Swapping interface residues in a nanobody against a fern Cyanovirin-N domain protein

The target is the Cyanovirin-N domain-containing protein from Ceratopteris richardii.

Target sequence: MTQVTTRNVIAAAAFLFLMAVSNADADCNFAETCKDIQLEGPGLVAVCKTKDGYDALAFIDLDLEIGNKDGQLVYPGTGFSLSCSRIELIDGHVLSAYCTKNFRFESSTSTIDLNNCFQNYNGKLLPCSGSVENAAE

Starting nanobody, numbered sequentially along the chain: QVQLVESGGGLVQAGGSLRLSCAASGSLQNAQFSGWYRQAPGKERELVAAIGYWWEIVYYADSVKGRFTISRDNAKNTVYLQMNSLKPEDTAVYYCAASTPRAINIYWGQGTQVTVSS

Computed backbone of the complex, before any changes:
């Protein structure tokens, strides 16, 4: 019948530490706070939440961030749209394209999850984990 | 310093039209987007329409698609919202807004009242 344990106290302390650690891990996954995500040419367009809670129109040029390495979409890279066709966005965050391999006329379909590439930083689409300096106003 | 000045608000009957203007002073030529938000009493401020400065991207909220048109005159540094087939639920204060490529905050105008009577 007795089930009083010191683990309840330890669990409460561990819960507080996990909350602090969780803040350190939220660095990518732009699609979690963006909606109406679409492609316009090689550009990624979305409506993303700012820290103040407003929706903001956001854009990032994927040709500055994504490349084709031997038929595979890669991040970081550049210029994927120069050698890839059939460019699509699946489920709002997976880039799919038909990409030419080096040194051959062969091509392959490749995908890359842009949630591993970009973050929503205060209503702006930016690369993950990179330094983001505030624009001077 | 960027300043945004709205004009064109007013009282209009349902089914009518209004055209809002947002004139910018300062450095909006580098804006990531500019557009229109609205806020009705007791509601959150919502994005209504926006126009991107890259690849002429245009956005409309579902509630205004087919009725509102956003456009931009770069020579006049002005953004327009043509509002047709107005409904009483369009009644709100309309704010012009812009965001620059480097800014992490949105610049706001002072707002203009639009009132649609039934």
């Amino acid at each position: 019948m007795t089930q009083v344990t010191t683990r309840n106290v330890i669990a409460a302390a561990a819960f507080l530490f996990l909350m602090a650690v969780s803040n350190a891990d939220a660095d990518c996954n732009f699609a979690e706070t963006c909606k109406d995500i679409q492609l316009e040419g090689p550009g990624l367009v979305a409506v993303c939440k700012t820290k103040d809670g407003y929706d903001a129109l956001a854009f990032i040029d994927l040709d500055l961030e994504i490349g084709n390495k031997d038929g595979q979409l890669v991040y970081p890279g550049t210029g994927f749209s120069l050698s890839c066709s059939r460019i699509e966005l699946i489920d709002g965050h997976v880039l799919s394209a038909y990409c030419t391999k080096n040194f051959r006329f062969e091509s392959s379909t490749s995908t890359i999850d842009l949630n591993n590439c970009f973050q929503n930083y205060n209503g702006k689409l930016l690369p993950c984990s990179g330094s983001v300096e505030n624009a001077a106003e | 310093q960027v300043q945004l000045v709205e004009s064109g608000g007013g009282l209009v009957q349902a089914g009518g039209s209004l055209r809002l203007s947002c004139a910018a002073s300062g450095s909006l030529q580098n804006a990531q987007f500019s557009g229109w938000y609205r806020q009705a009493p007791g509601k959150e401020r919502e994005l209504v329409a926006a126009i991107g400065y890259w690849w002429e991207i245009v956005y409309y909220a579902d509630s205004v698609k087919g009725r509102f048109t956003i456009s931009r005159d770069n020579a006049k540094n002005t953004v327009y919202l043509q509002m047709n087939s107005l409904k009483p639920e369009d009644t709100a204060v309309y704010y012009c807004a812009a965001s620059t490529p480097r800014a992490i905050n949105i610049y706001w105008g002072q707002g203009t009242q639009v009132t649609v009577s039934s």

Every structure and binding verdict here is a computed prediction, not a measurement.

Round 1 is A50L in the binder's CDR2, where alanine rests against target L57. Where this swap is made, predicted affinity slips. The variant has no reliable pose to inspect, but leucine may be too large for the space. The starting nanobody remains the parent sequence, which changes only when a round improves on it.

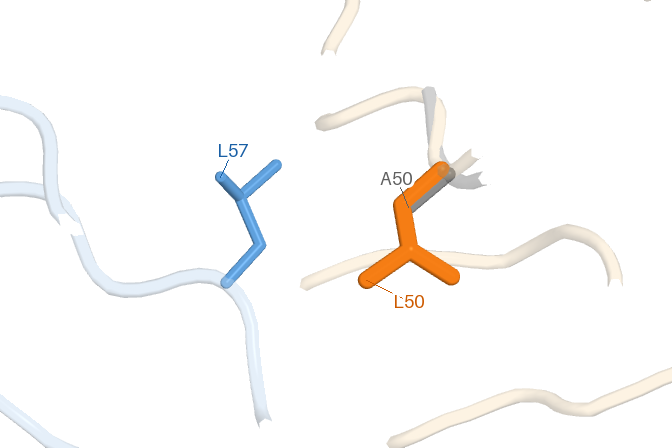
A50L beside target L57, with the old side chain in gray, the new one in orange and the target in blue. Each close-up shows one of several predicted models, with close polar atoms joined by dashes; the text goes by what most predictions agree on, which may be fewer bonds.

Round 2 makes R102K, I104R and N105Q in CDR3. Binder R102 touches target A135, I104 lies against target Y121 and N134 with a backbone hydrogen bond to N122, and N105 grazes target N122. Incorporating these swaps is predicted to reduce affinity. The binder can't be placed with confidence, so the cause stays open.

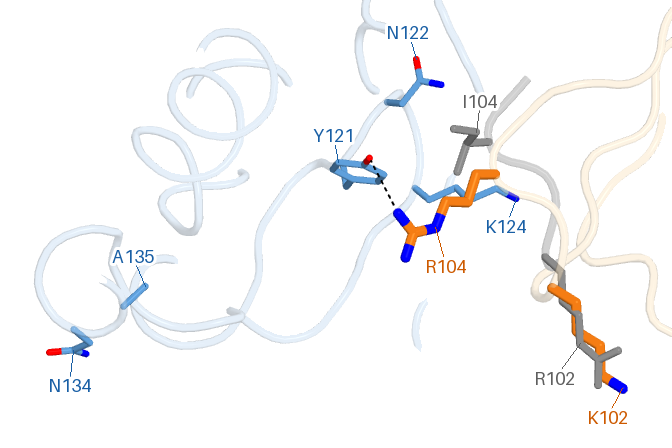
I104R and R102K near target Y121, N122, N134 and A135.

Round 3 pairs I51R with Y59R in CDR2. The isoleucine only brushes target L57, while the tyrosine sits on target V47. The predicted outcome is a greatly destabilized complex. No trustworthy pose emerges, though arginines plausibly make poor neighbors for this nonpolar patch.

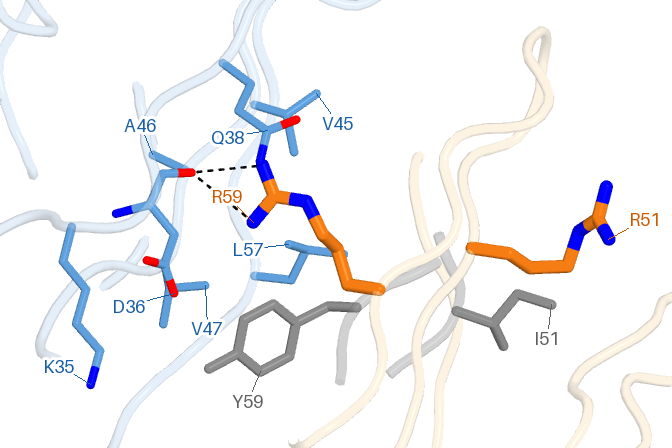
Y59R and I51R near target D36, Q38, V45, V47 and L57.

Round 4 tries G52L in CDR2 and N105D in CDR3, whose original residues make only glancing contact with target L57 and N122, respectively. With these swaps, the binder is predicted to hold the target more firmly, and both enter the parent sequence. Binder L52 now covers target L57, A58 and F59, and D105 hydrogen-bonds to target N122. The pose shifts too: binder Y59 reaches target L57, while binder W54 leaves target F59 and binder I57 leaves target E40. Leucine probably fills a hydrophobic gap, but either swap could supply the gain.

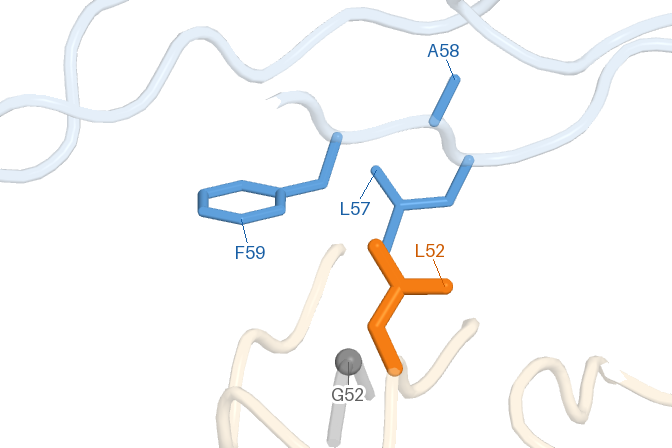
G52L with target L57, A58 and F59.

Round 5 combines W55I, R102G and I104E. Binder W55 leans on target F59, R102 now has no lasting contact, and I104 meets target Y121 and N122. If these swaps are applied, binding is expected to go up, so they are carried forward. Binder I55 still touches target F59, G102 stays free, and E104 forms a salt bridge with target K51 while keeping the backbone bond to N122. Elsewhere, binder I57 regains target E40, L52 loses target A58, and D105 sits near the like-charged target D52. The salt bridge is a plausible contributor, though it isn't tested alone.

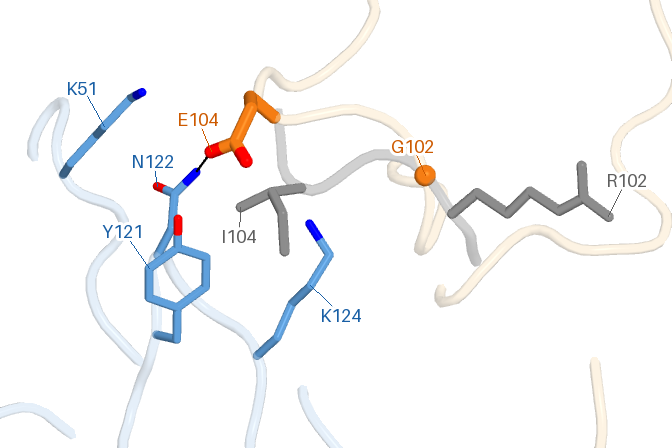
I104E and R102G with target K51, Y121, N122 and K124.

Round 6 makes I55P and E104V, replacing the isoleucine on target F59 and the glutamate paired with target K51. I'd flag this pair as probably looser than the parent sequence, going by the prediction. Binder P55 still reaches target F59 and V104 keeps the backbone bond to target N122, but the salt bridge disappears and binder L52 comes off target L57. The lost charge pair may be responsible, or proline may strain CDR2.

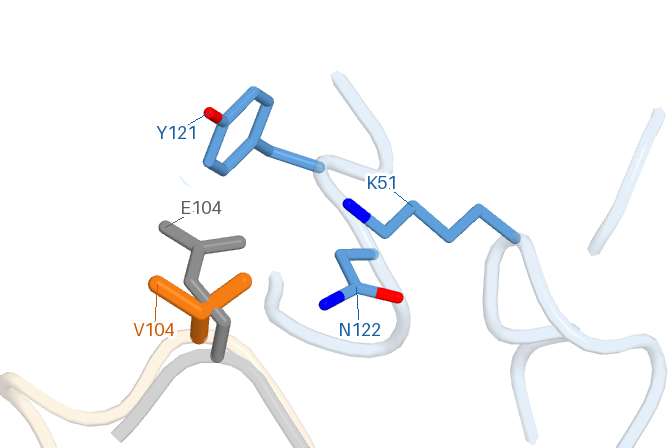
E104V with target K51, Y121 and N122.

Round 7 tries Q32K and F33W in CDR1, plus V58A in CDR2. Binder Q32 hydrogen-bonds to the backbone of target L57 and G123, F33 rests on target A56 and L57, and V58 has no regular partner. Where these swaps are made, modelled affinity falls sharply. Binder K32 merely skims target F59, while W33 touches target L57 and bonds to its backbone but gives up A56. Binder I55 moves from target F59 to E40, and binder I57 loses target V45. The larger ring may disturb the fit, although the other swaps could contribute.

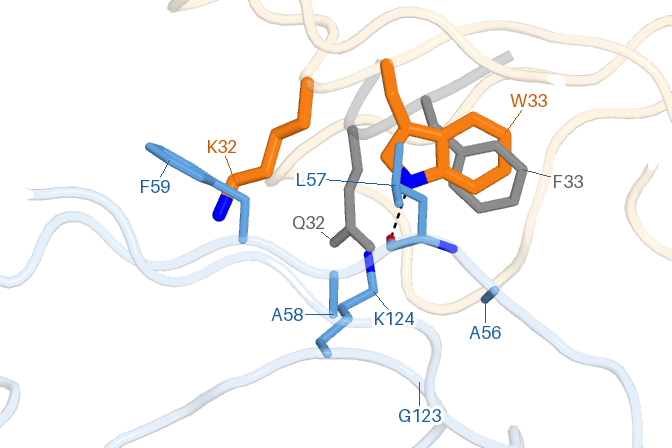
F33W and Q32K with target A56, L57, F59 and G123.

Round 8 is I57F alone, at a CDR2 position touching target E40 and V45. Incorporating it is predicted to boost affinity, and it joins the parent sequence. The phenylalanine keeps those partners and extends to target Q38 and L57. Binder I55 also picks up target E40, and T100 gains a backbone hydrogen bond to target K124. A broad, flat ring likely covers these target strands better than isoleucine can.

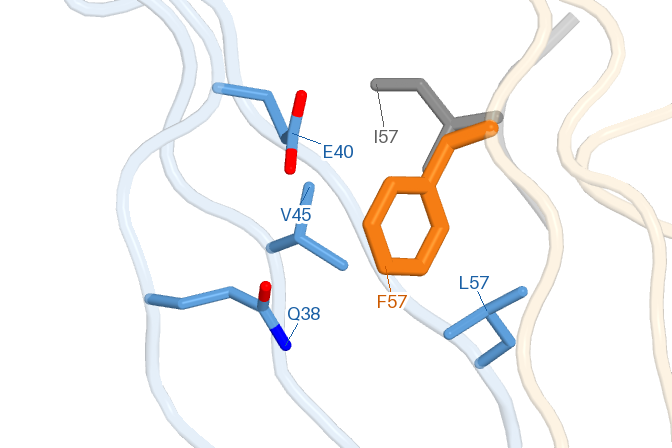
I57F with target Q38, E40, V45 and L57.

Round 9 replaces CDR2 aromatics through W54L, F57L and Y59E. Binder W54 is by now back on target F59, F57 spans the patch around target V45, and Y59 lies on target D36, V47 and L57, hydrogen-bonding to D36. The computed outcome is a much less stable complex. Binder L54 keeps target F59, but the leucine at 57 retains only target E40 and V45. Binder E59 bonds to target Q38 and touches target L57, and binder Q32 loses its bond to the target L57 backbone. Reduced aromatic coverage and an acid introduced near target D36 could both hurt.

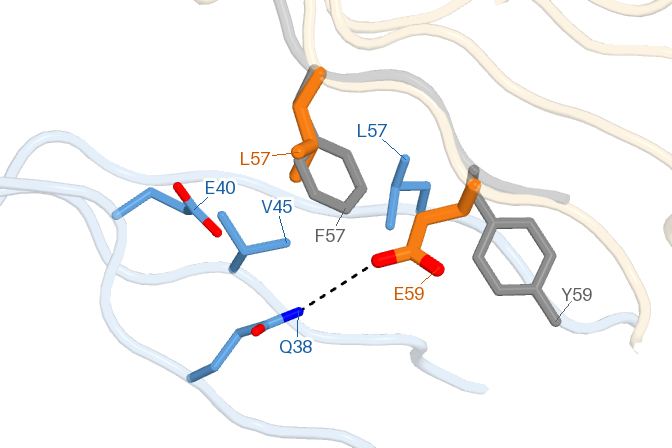
F57L and Y59E with target Q38, E40, V45 and L57, the old binder overlaid on the new pose.

Round 10 makes F33D, F57Y and P101V. Binder F33 covers target A56 and L57, F57 sits over the target V45 patch, and P101 has a backbone hydrogen bond to target K124. With these swaps, the binder is predicted to hold the target far less firmly. Binder Y57 keeps most of the ring's contacts and hydrogen-bonds to target Q38, whereas D33 and V101 disengage. Binder Q32, R45 and T100 lose their links to target L57, Y54 and K124, respectively, though binder Y37 gains target Y54. I suspect F33D most, since it trades hydrophobic packing for a charge, but it isn't isolated.

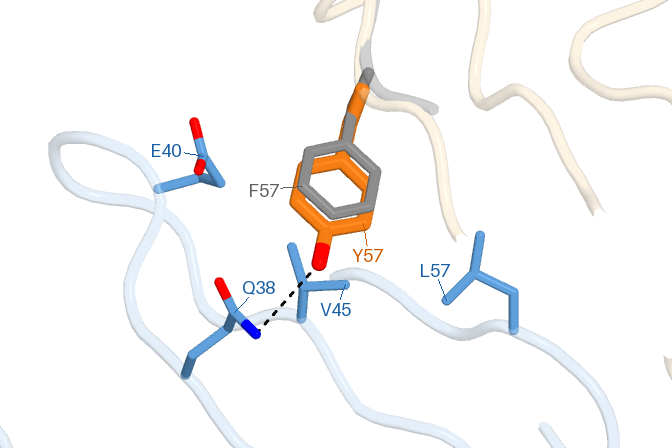
F57Y with target Q38, E40, V45 and L57, the old binder overlaid on the new pose.

Round 11 combines A50V, A103M and D105S. Binder A50 touches target L57, A103 has a backbone bond to target K124, and D105 lies near target D52. If these are applied, predicted binding goes down steeply. Binder V50 and M103 preserve their contacts and S105 makes no consistent one, but F33 lifts off target A56 and L57, and Q32 loses its bond to target L57. Extra bulk at 50 may wedge CDR1 away, which would agree with A50L.

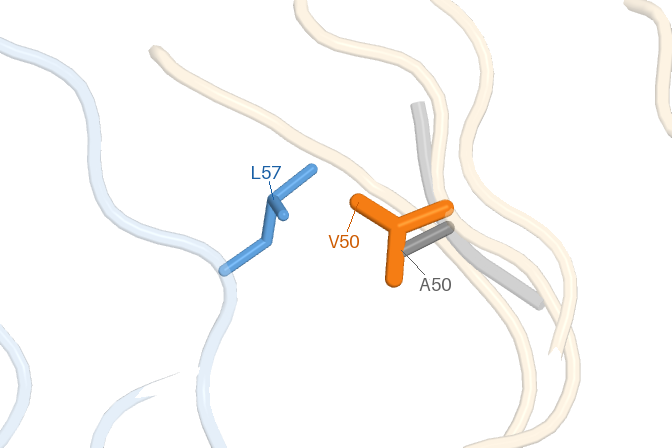
A50V with target L57.

Round 12 is F57Q, replacing the ring that lies over target Q38, E40, V45 and L57. The prediction flags this as probably looser than the parent sequence. Glutamine holds on to target E40 only, suggesting that a flexible polar side chain can't replace the ring's nonpolar surface.

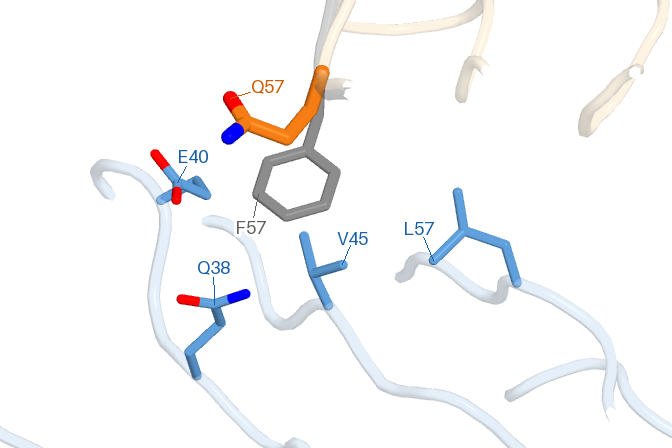
F57Q with target Q38, E40, V45 and L57.

Round 13 pairs L52F with F57V. Binder L52 now contacts target V45, L57 and F59, overlapping the patch under binder F57. Where both swaps are made, predicted affinity drops a long way. Binder F52 adds target A58, but V57 reaches only target E40 and V45, and binder I55 loses target E40. A ring at 52 apparently doesn't make up for removing the one at 57, and it may itself crowd the site.

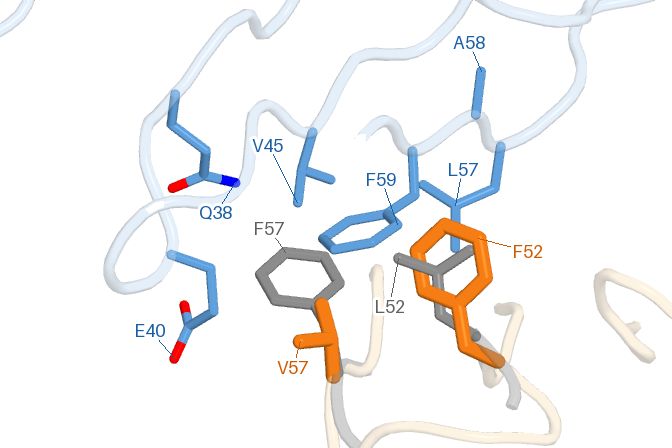
L52F and F57V with target E40, V45, L57, A58 and F59.

Round 14 is Q32L, replacing the glutamine that bonds to the backbone of target L57 and G123. Incorporating it is expected to leave affinity about the same, so the parent sequence stands. Leucine only brushes target L57, F59 and K124. Binder D105 gains a hydrogen bond to target N122, while binder L47 loses target D55. The glutamine's bonds may be worth little on balance, since they replace bonds to water.

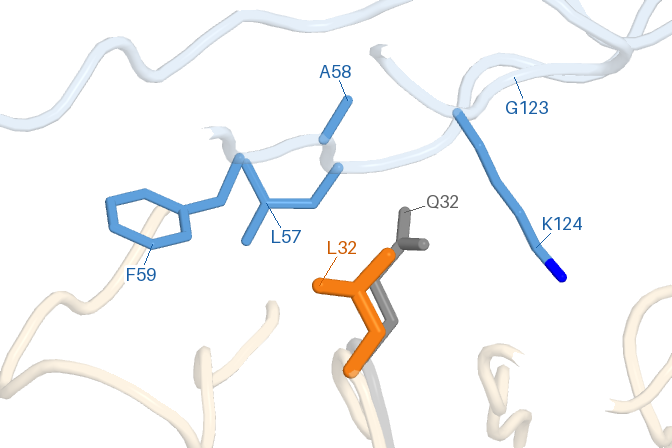
Q32L with target L57, F59, G123 and K124.

Round 15 tries S99N and P101V in CDR3. The serine grazes target K124, and the proline bonds to it through the backbone. The predicted outcome is a complex of essentially unchanged stability, and neither swap is kept. Both new residues just skim target K124, and binder Y59 lets go of target D36. The lost contacts seem dispensable, and P101V looks less likely to explain round 10.

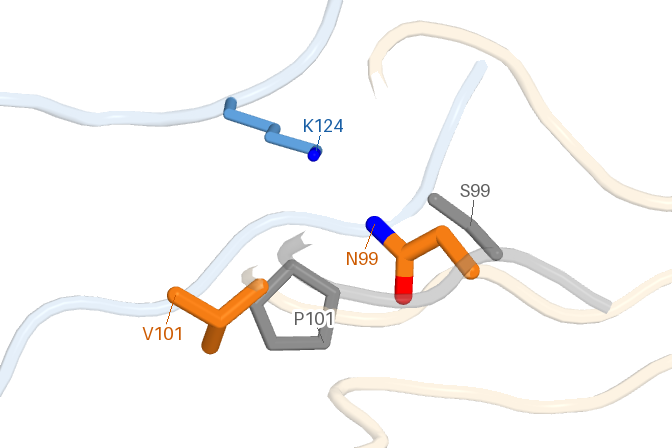
P101V and S99N with target K124.

Round 16 makes F33Y and S99K, changing the ring on target A56 and L57 and the serine beside target K124. With this pair, the modelled binder holds the target less firmly. Binder Y33 keeps the ring's partners, and K99 lightly touches target N122 and K124. Binder L47 loses target D55, while T100 and E104 lose hydrogen bonds to target K124 and Y121, respectively. Placing lysine beside lysine may unsettle CDR3, though the added hydroxyl could also be at fault.

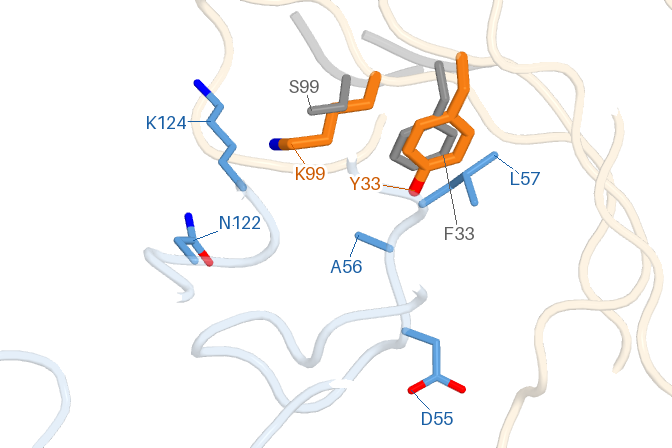
F33Y and S99K with target D55, A56, L57, N122 and K124.

Round 17 combines I55V and F57G. Binder I55 rests on target E40 and F59, and F57 on target Q38, E40, V45 and L57. If both are applied, binding is predicted to go down. Binder V55 keeps only target F59, G57 has no lasting contact, and Y59 loses its hydrogen bond to target D36. Losing the ring is the likeliest cause, in line with F57Q.

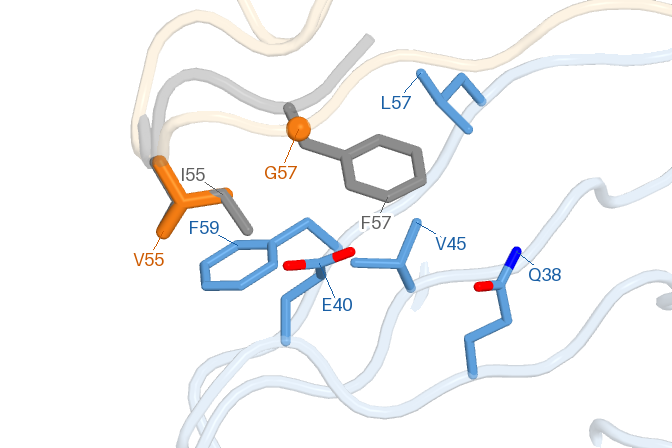
F57G and I55V with target Q38, E40, V45, L57 and F59.

The best design is the one from round 8, carrying G52L, W55I, I57F, R102G, I104E and N105D. It is predicted to bind far better than the starting nanobody, and its interface is modelled with confidence.

Final sequence: QVQLVESGGGLVQAGGSLRLSCAASGSLQNAQFSGWYRQAPGKERELVAAILYWIEFVYYADSVKGRFTISRDNAKNTVYLQMNSLKPEDTAVYYCAASTPGAEDIYWGQGTQVTVSS

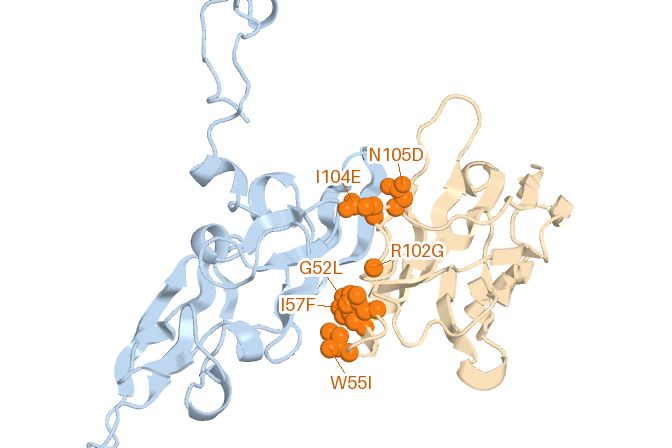
The whole final complex, with the target in pale blue, the binder in pale orange and side chains that differ from the start as orange spheres.

The predictions favor a binder that covers the target's nonpolar strand surface around V45, V47, L57 and F59. The clearest preference is phenylalanine at binder position 57, which beats isoleucine and glutamine in single swaps. Around it, the favored binder has a small alanine at 50, aliphatic side chains at 52 and 55, and aromatics at 33, 54 and 59, although of these only position 50 is tested alone. Binder framework residues Y37, R45, L47 and W108 hold the neighboring target Y54 and D55 and are never varied.

In CDR3, the predictions favor backbone hydrogen bonds to target N122 and K124, along with glutamate at 104, which pairs with target K51 in an earlier model and bonds to target Y121 in the final one. Binder positions 32, 99 and 101 tolerate some uncharged replacements, and D105 is accommodated despite nearby target D52. The predictions argue against extra bulk at binder position 50 and against removing the ring at 57. Less certainly, because those swaps come in groups, they also disfavor new charges facing the hydrophobic patch and a lysine beside target K124.